The target was the head-tail joining protein of Stenotrophomonas.

Target sequence: MSDADMAFADLHVDLFEVFGRDGTVRRGSADAVPVRVVIEQGVERYGTNGEVVATVTVLSFMSSQWVPSAGDVVAVGAWIKKVEVLDSDDGFVAKAVMYG

Starting minibinder sequence: EEEEEEEEEEEIENSLRRMIRQLQYWIENGDEFDEGDIEDLQEIIRQLRMLLRNPSERTKRMARKIFELLKELKRRYRRRRRQ

Predicted structure:
Amino acid sequence: MSDADMAFADLHVDLFEVFGRDGTVRRGSADAVPVRVVIEQGVERYGTNGEVVATVTVLSFMSSQWVPSAGDVVAVGAWIKKVEVLDSDDGFVAKAVMYG
Amino acid sequence: EEEEEEEEEEEIENSLRRMIRQLQYWIENGDEFDEGDIEDLQEIIRQLRMLLRNPSERTKRMARKIFELLKELKRRYRRRRRQ
Repeated sequence: MSDADMAFADLHVDLFEVFGRDGTVRRGSADAVPVRVVIEQGVERYGTNGEVVATVTVLSFMSSQWVPSAGDVVAVGAWIKKVEVLDSDDGFVAKAVMYG
Repeated sequence: EEEEEEEEEEEIENSLRRMIRQLQYWIENGDEFDEGDIEDLQEIIRQLRMLLRNPSERTKRMARKIFELLKELKRRYRRRRRQ
């Protein structure tokens, strides 16, 4: 791991400290594990005519901590949602679209 | 509860200061970053300094801006390493 890769990783830890929230994630019957996530609610999806056809919640994870998969259950306080799909993962941040 | 809030704000301020120091180090010493990268690093620093003055302004728009700038920086850095 290069010095720059380590610095990017450290920067993401700090970013998630600033903008993130503590929660847990559970996969199948395994015990829930702690994670720090950035929650982005009200993310608009557009149709072919430019109209808003959906709004979704997107969760960001540090890829070193957790890479989400469909079916994972995330809890942040009383907020509980299930992962619909992994949207992206750039090696530092993994983004998931959440159900409901 | 007031005591927990002050500890959380202090940790956020520490995180902001660490990030600023790292980005400034890259501007001053990072041979692998070009002029466009330096402009992006400077913009991230400006945003982090604004948060340091007013930590309650941690908005989703601010977060998105910082994450997007960093995403592009990571992408360019990774592309250069592959060459």

All structures and effects on binding were computed, and none was measured by experiment.

## Mutant 1

The binder received glutamine in place of Glu11, arginine in place of Lys60 and methionine in place of Phe67. The original residues had, respectively, lain near the target's like-charged Glu17, hydrogen-bonded to its Gln41 backbone, and contacted its Leu15, Phe16 and Val38. The substitutions were expected to leave affinity about intact, and the starting design remained the parent sequence. Gln11 removed the repulsion, but Arg60 lacked the hydrogen bond and Met67 kept only target Leu15, so gains and losses may have cancelled.

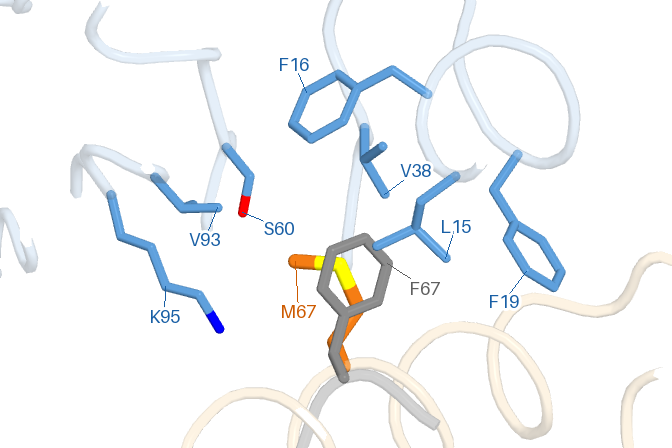
Methionine in place of Phe67 near target Leu15, Phe16 and Val38, with the old side chain gray, the new one orange and target residues blue. Each close-up shows one of several predicted models, with close polar atoms joined by dashes; the text goes by what most predictions agree on, which may be fewer bonds.

## Mutant 2

This mutant carried glutamate in place of Arg58, leucine in place of Ile66 and arginine in place of Lys74. On the target, Arg58 had contacted Val18 and Phe19, Ile66 had touched Phe19, and Lys74 had engaged Phe8, His12, Asp90 and Phe92. When introduced together, the substitutions were predicted to impair binding and were dropped. Leu66 added target Leu15 and Arg74 kept most contacts, but Glu58 disengaged and binder Arg78 lost target Asp90 and Phe92. Either loss may have contributed.

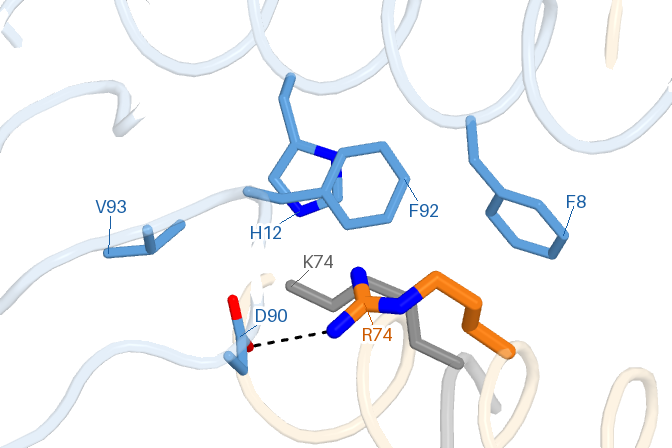
Arginine in place of Lys74, with target Phe8, His12, Asp90 and Phe92.

## Mutant 3

Tyrosine was introduced in place of Leu23, glutamine in place of Leu70 and serine in place of Tyr77. Leu23 had touched target Leu11, Leu70 target Phe8 and His12, and Tyr77 target Ser2, Ala4 and Phe8. The change hurt predicted binding severely and was discarded. The binder could not be placed reliably, so its new contacts were unknown, although disrupted hydrophobic packing around target Phe8 and Leu11 was a plausible cause.

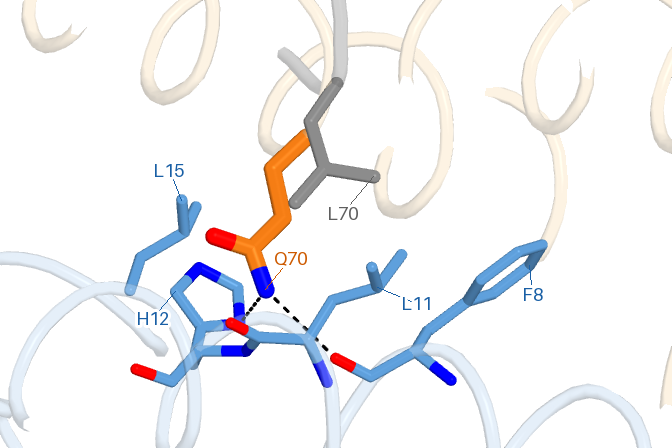
Glutamine in place of Leu70, with target Phe8, Leu11, His12 and Leu15.

## Mutant 4

The substitutions were lysine in place of Glu11, tyrosine in place of Ala63 and glutamine in place of Leu70. Glu11 had faced target Glu17, Ala63 had touched target Phe19, and Leu70 target Phe8 and His12. The modelled grip neither tightened nor loosened appreciably, and the parent sequence stayed. Tyr63 extended to target Val38 and Glu40, while Gln70 traded target Phe8 for Leu11 and hydrogen-bonded to His12. Contacts lost by binder Arg18, Gln22 and Arg58 may have offset these gains.

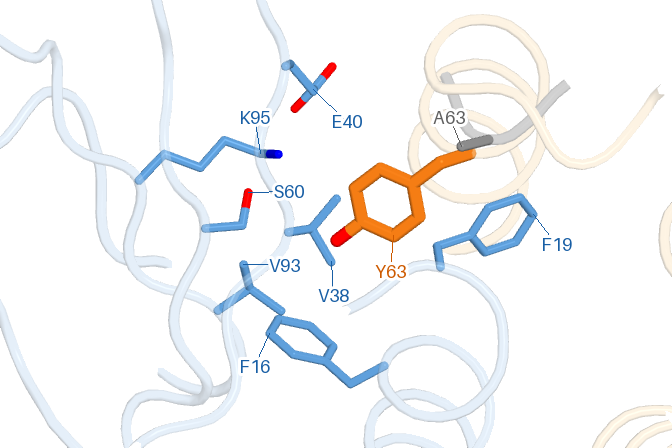
Tyrosine in place of Ala63, with target Phe19, Val38 and Glu40.

## Mutant 5

Histidine stood in place of Ser15, which had contacted target Asp14 and Glu17, and methionine in place of Ala63, which had touched target Phe19. The predicted association improved, and this mutant became the parent sequence. His15 preserved serine's contacts, including the hydrogen bond to target Asp14, while Met63 spanned target Phe19, Val38 and Glu40. The longer side chain may have filled space left by alanine, outweighing the contacts that binder Arg58 lost, but neither substitution was tested alone.

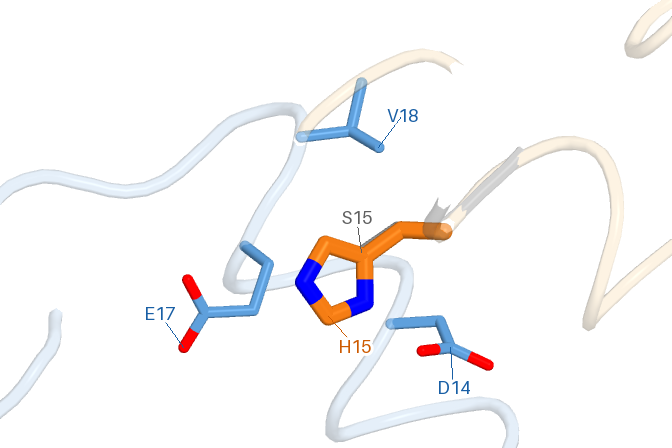
Histidine in place of Ser15, with target Asp14, Glu17 and Val18.

## Mutant 6

The binder received arginine in place of Gln22, which had rested on target Ala7 and Leu11, and isoleucine in place of Arg81, which had made polar bonds to target Ser2 and Asp5. Weaker binding was computed, and the pair was dropped. Arg22 moved to target Asp10 and formed a salt bridge with Asp14, while Ile81 made no lasting contact. The new charge pairing apparently did not repay the lost packing and polar bonds.

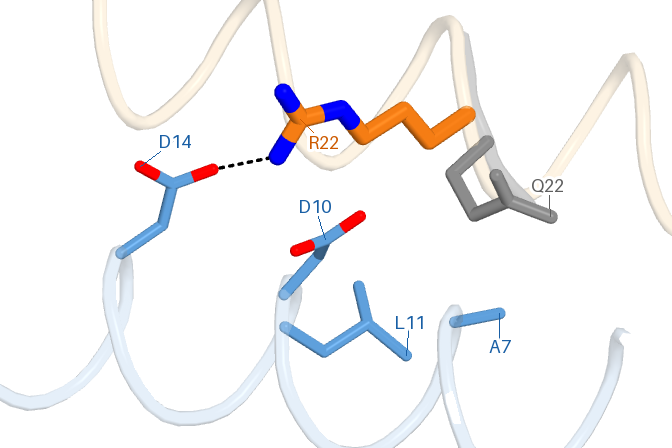
Arginine in place of Gln22, with target Ala7, Asp10, Leu11 and Asp14.

## Mutant 7

Arginine in place of Gln22, the neighbor of target Ala7 and Leu11, was combined with aspartate in place of Glu28, which had no stable target contact. The pair was expected to lower affinity and was not kept. Arg22 formed salt bridges with target Asp10 and Asp14, and Asp28 stayed off the interface. This suggested that glutamine's packing was worth more than the salt bridges, which often yield little when exposed to water.

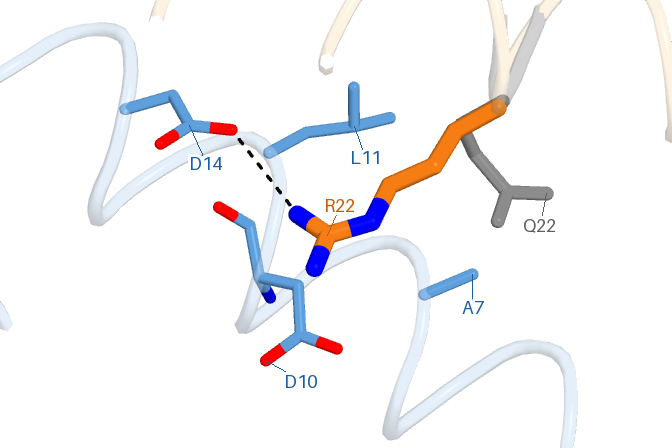
Arginine in place of Gln22, beside target Ala7, Asp10, Leu11 and Asp14.

## Mutant 8

This mutant had phenylalanine in place of Leu51, which had touched target Phe19 from the second helix, and arginine in place of Lys74, which had engaged target Phe8, His12, Asp90 and Phe92. In this binder, the substitutions were predicted to impair binding and were set aside. Phe51 gained no partner, and Arg74 lost the hydrogen bond to target His12 and the salt bridge to Asp90. Lysine may have fitted better here, although arginine had kept both bonds in mutant 2.

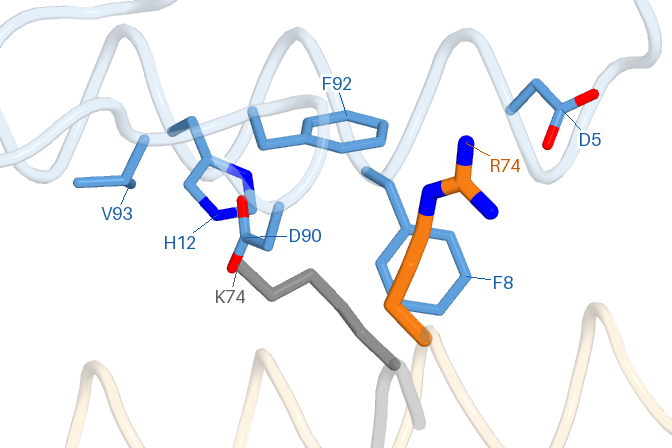
Arginine in place of Lys74, beside target Phe8, His12, Asp90 and Phe92.

## Mutant 9

Tyrosine was introduced in place of Arg58, glutamate in place of Leu73 and phenylalanine in place of Tyr77. Arg58 had grazed target Phe19, and the other two had lain against target Phe8, with Tyr77 also reaching Ser2 and Ala4. The change hurt computed binding and was not retained. Tyr58 settled against target Phe19, but Glu73 brought a charge to the nonpolar Phe8, and Phe77 could not hydrogen-bond to target Ser2. Either of the latter effects could have been responsible.

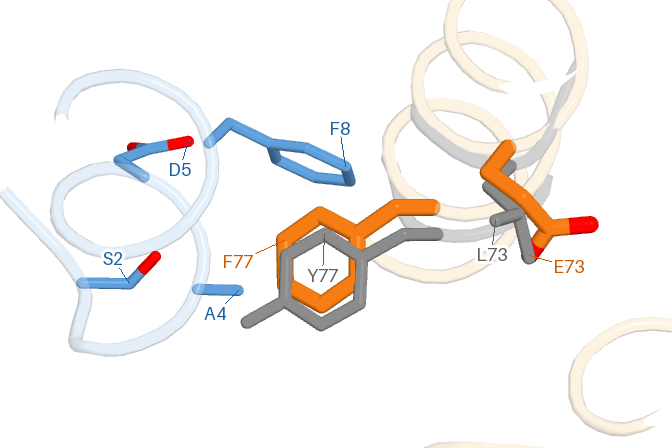
Phenylalanine in place of Tyr77 and glutamate in place of Leu73, with target Ser2, Ala4 and Phe8.

## Mutant 10

The first helix received alanine in place of Met19, which had covered target Leu11, Asp14 and Leu15, and arginine in place of Gln22, which had touched target Ala7 and Leu11. The predicted grip loosened, and the parent sequence stayed. Ala19 scarcely reached the target, and Arg22 again turned toward target Asp10 and Asp14. Together they probably left the target's two leucines less well buried.

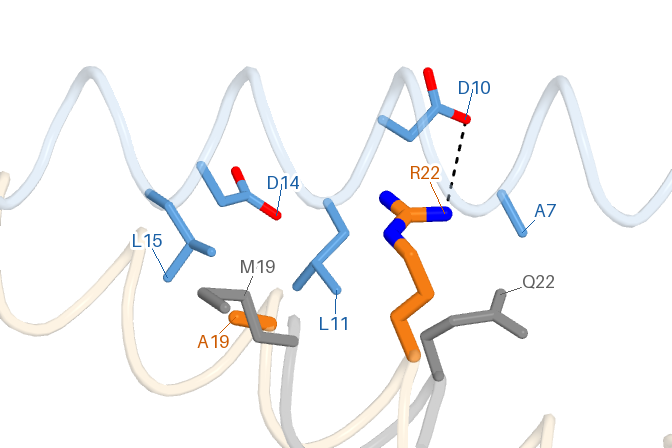
Arginine in place of Gln22 and alanine in place of Met19, with target Asp10, Leu11, Asp14 and Leu15.

## Mutant 11

Glutamate stood in place of Trp26, which had covered target Ala4, Ala7, Phe8 and Leu11, and valine in place of Leu52, which had no stable target contact. The modelled association deteriorated sharply, and the mutant was discarded. Glu26 retained only target Ala7, and binder Leu51 lost target Phe19. Exchanging a large ring for a charge on a hydrophobic patch was the likely cause, though Val52, still off the interface, may have acted indirectly.

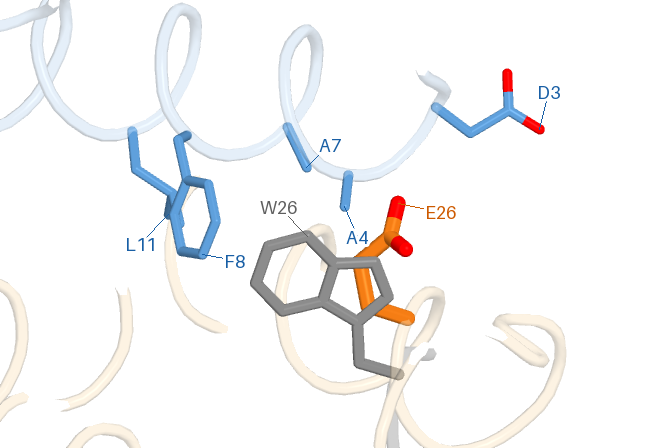
Glutamate in place of Trp26, with target Ala4, Ala7, Phe8 and Leu11.

## Mutant 12

The substitutions were arginine in place of Glu11, leucine in place of Ile44 and arginine in place of Lys60. In the parent sequence, the first two positions had no persistent target contact, and Lys60 had only brushed target Ile39 and Gln41. Tighter binding was computed, and this mutant became the parent sequence. Arg11 formed a salt bridge with target Glu17 despite lying near target Arg36, Arg60 hydrogen-bonded to the target's Gln41 backbone, and Leu44 stayed off the interface. The new polar bonds plausibly explained the gain, but their contributions were not separated.

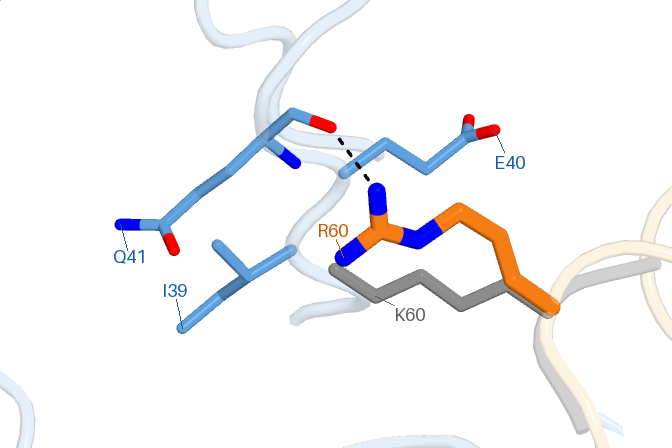
Arginine in place of Lys60, with target Ile39, Glu40 and Gln41.

## Mutant 13

This mutant carried tryptophan in place of Leu23, phenylalanine in place of Tyr77 and leucine in place of Arg81. Leu23 had touched target Leu11, Tyr77 had contacted target Ser2, Ala4 and Phe8, and Arg81 had grazed that serine. The set was expected to lower affinity and was dropped. Trp23 added target Ala7 and Phe8, but binder Gln22 lost its packing, perhaps through crowding. Leu81 disengaged and Phe77 lacked the hydrogen bond to target Ser2, another possible cost.

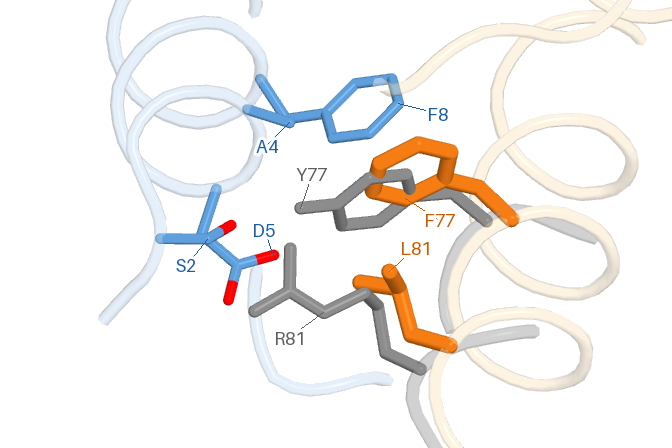
Phenylalanine in place of Tyr77 and leucine in place of Arg81, with target Ser2, Ala4, Asp5 and Phe8.

## Mutant 14

The binder received tyrosine in place of Trp26, methionine in place of Arg58 and glutamine in place of Tyr77. Both original aromatics had contacted the patch around target Ala4 and Phe8, and Arg58 had brushed target Phe19. Once introduced, the substitutions impaired predicted binding and were not kept. Met58 lay against target Phe19, but Tyr26 reached only target Ala7, and Gln77 lost the bond to target Ser2. Reduced coverage of the target's N-terminal region probably outweighed the added contact.

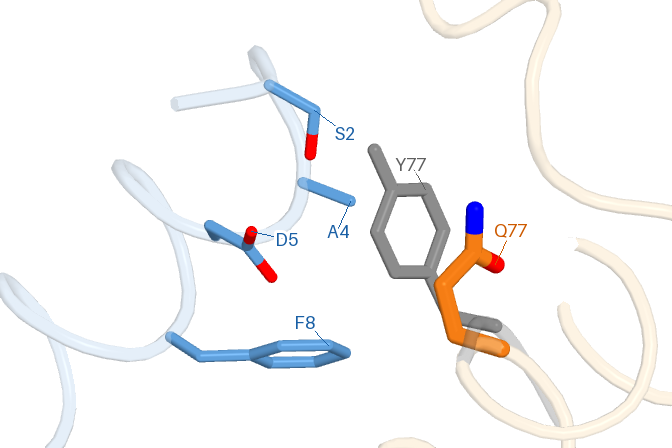
Glutamine in place of Tyr77, with target Ser2, Ala4 and Phe8.

## Mutant 15

Glutamate in place of Trp26, the partner of target Ala4, Ala7, Phe8 and Leu11, was combined with alanine in place of Leu48, which had no stable target contact. The change was predicted to hurt binding greatly and was discarded. The binder shifted, neither new residue held the target, and Arg60 lost its bond to target Gln41. As in mutant 11, losing tryptophan was the likely cause, although Ala48 may also have weakened the binder's fold.

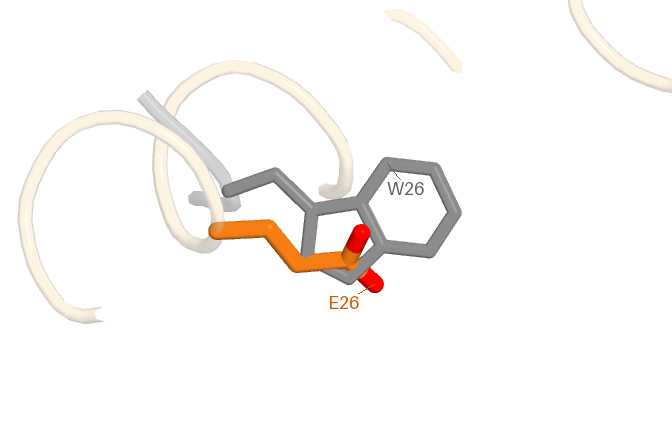
Glutamate in place of Trp26, with the old binder laid onto the new pose and no target residue near enough to draw.

## Mutant 16

Two loop positions received leucine in place of Glu32 and lysine in place of Arg58, where the old residues had only skimmed target Ala4 and Phe19, respectively. The computed grip was about unchanged, and the parent sequence stayed. Leu32 remained marginal, whereas Lys58 contacted target Val18 and Phe19 and hydrogen-bonded to the Val18 backbone. These contacts may have mattered little, or been offset when binder Trp26 lost target Ala4.

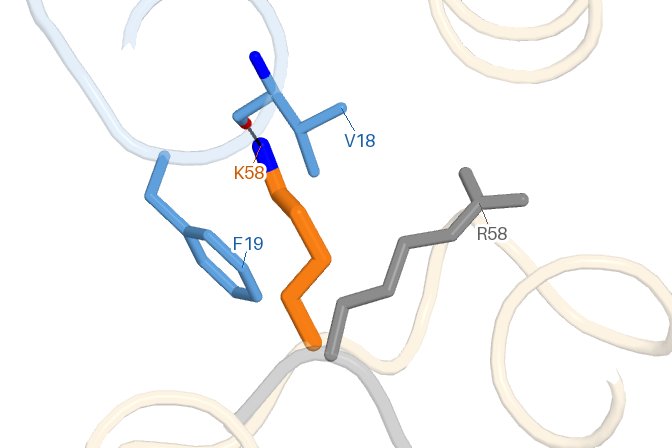
Lysine in place of Arg58, with target Val18 and Phe19.

## Mutant 17

Glutamate stood in place of Arg18, which had formed a salt bridge with target Asp14, and methionine in place of Phe67, which had touched target Leu15 and Phe16. The predicted association deteriorated, and the pair was dropped. Glu18 lay against target Asp14 without a salt bridge, and Met67 exchanged target Phe16 for Val93. Because Met67 had been tolerated in mutant 1, the charge reversal was the likelier cause, although the backgrounds differed.

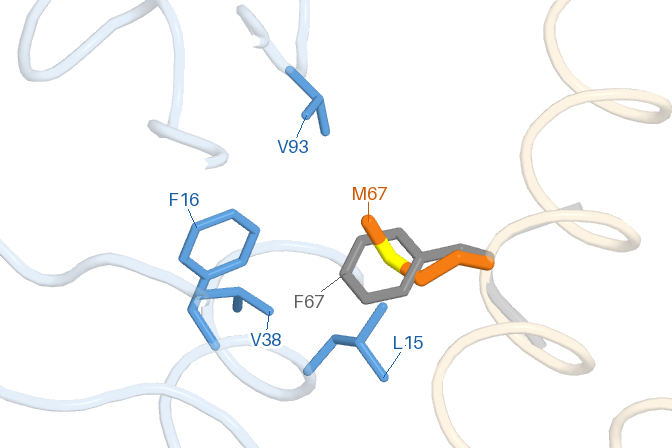
Methionine in place of Phe67, with target Leu15, Phe16, Val38 and Val93.

## Final design and target preferences

Mutant 12 was the best design overall, with a confidently modelled interface and better predicted binding than the starting binder. It carried arginine in place of Glu11, histidine in place of Ser15, leucine in place of Ile44, arginine in place of Lys60 and methionine in place of Ala63.

Final sequence: EEEEEEEEEERIENHLRRMIRQLQYWIENGDEFDEGDIEDLQELIRQLRMLLRNPSERTRRMMRKIFELLKELKRRYRRRRRQ

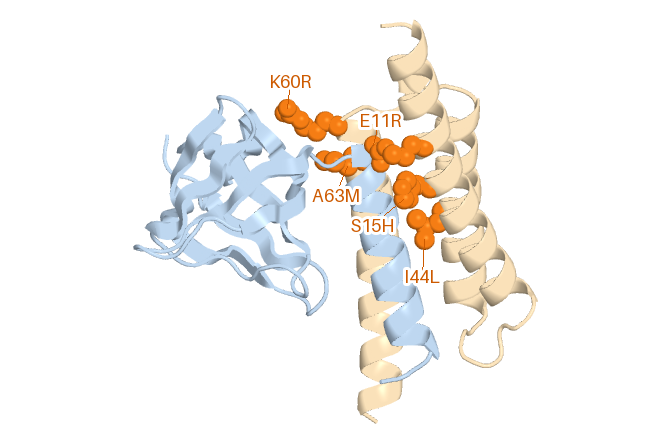
The final complex, with the target pale blue, the binder pale orange and side chains that differ from the start as orange spheres.

The predictions favored broad hydrophobic coverage of the target helix bearing Phe8, Leu11, Leu15 and Phe19. In the binder, this came from the large ring of Trp26 together with Met19, Leu23, Phe67, Leu70 and Leu73, while the long side chain of Met63 extended it to target Val38. Around this core, they favored positive residues at binder positions 11 and 18 opposite target Glu17 and Asp14, arginine at 60 for the target's Gln41 backbone, lysine at 74 for target His12 and Asp90, and tyrosine at 77 for target Ser2.

The least favored binders had glutamate at 26 or more polar residues at 23, 70 and 77 together. Mutants with arginine at 22 or 74, alanine at 19, or glutamate at 18 or 73 were also predicted to bind more weakly. Because substitutions were always combined, each single-position preference remained an inference, but added salt bridges were favored only where the existing packing was preserved.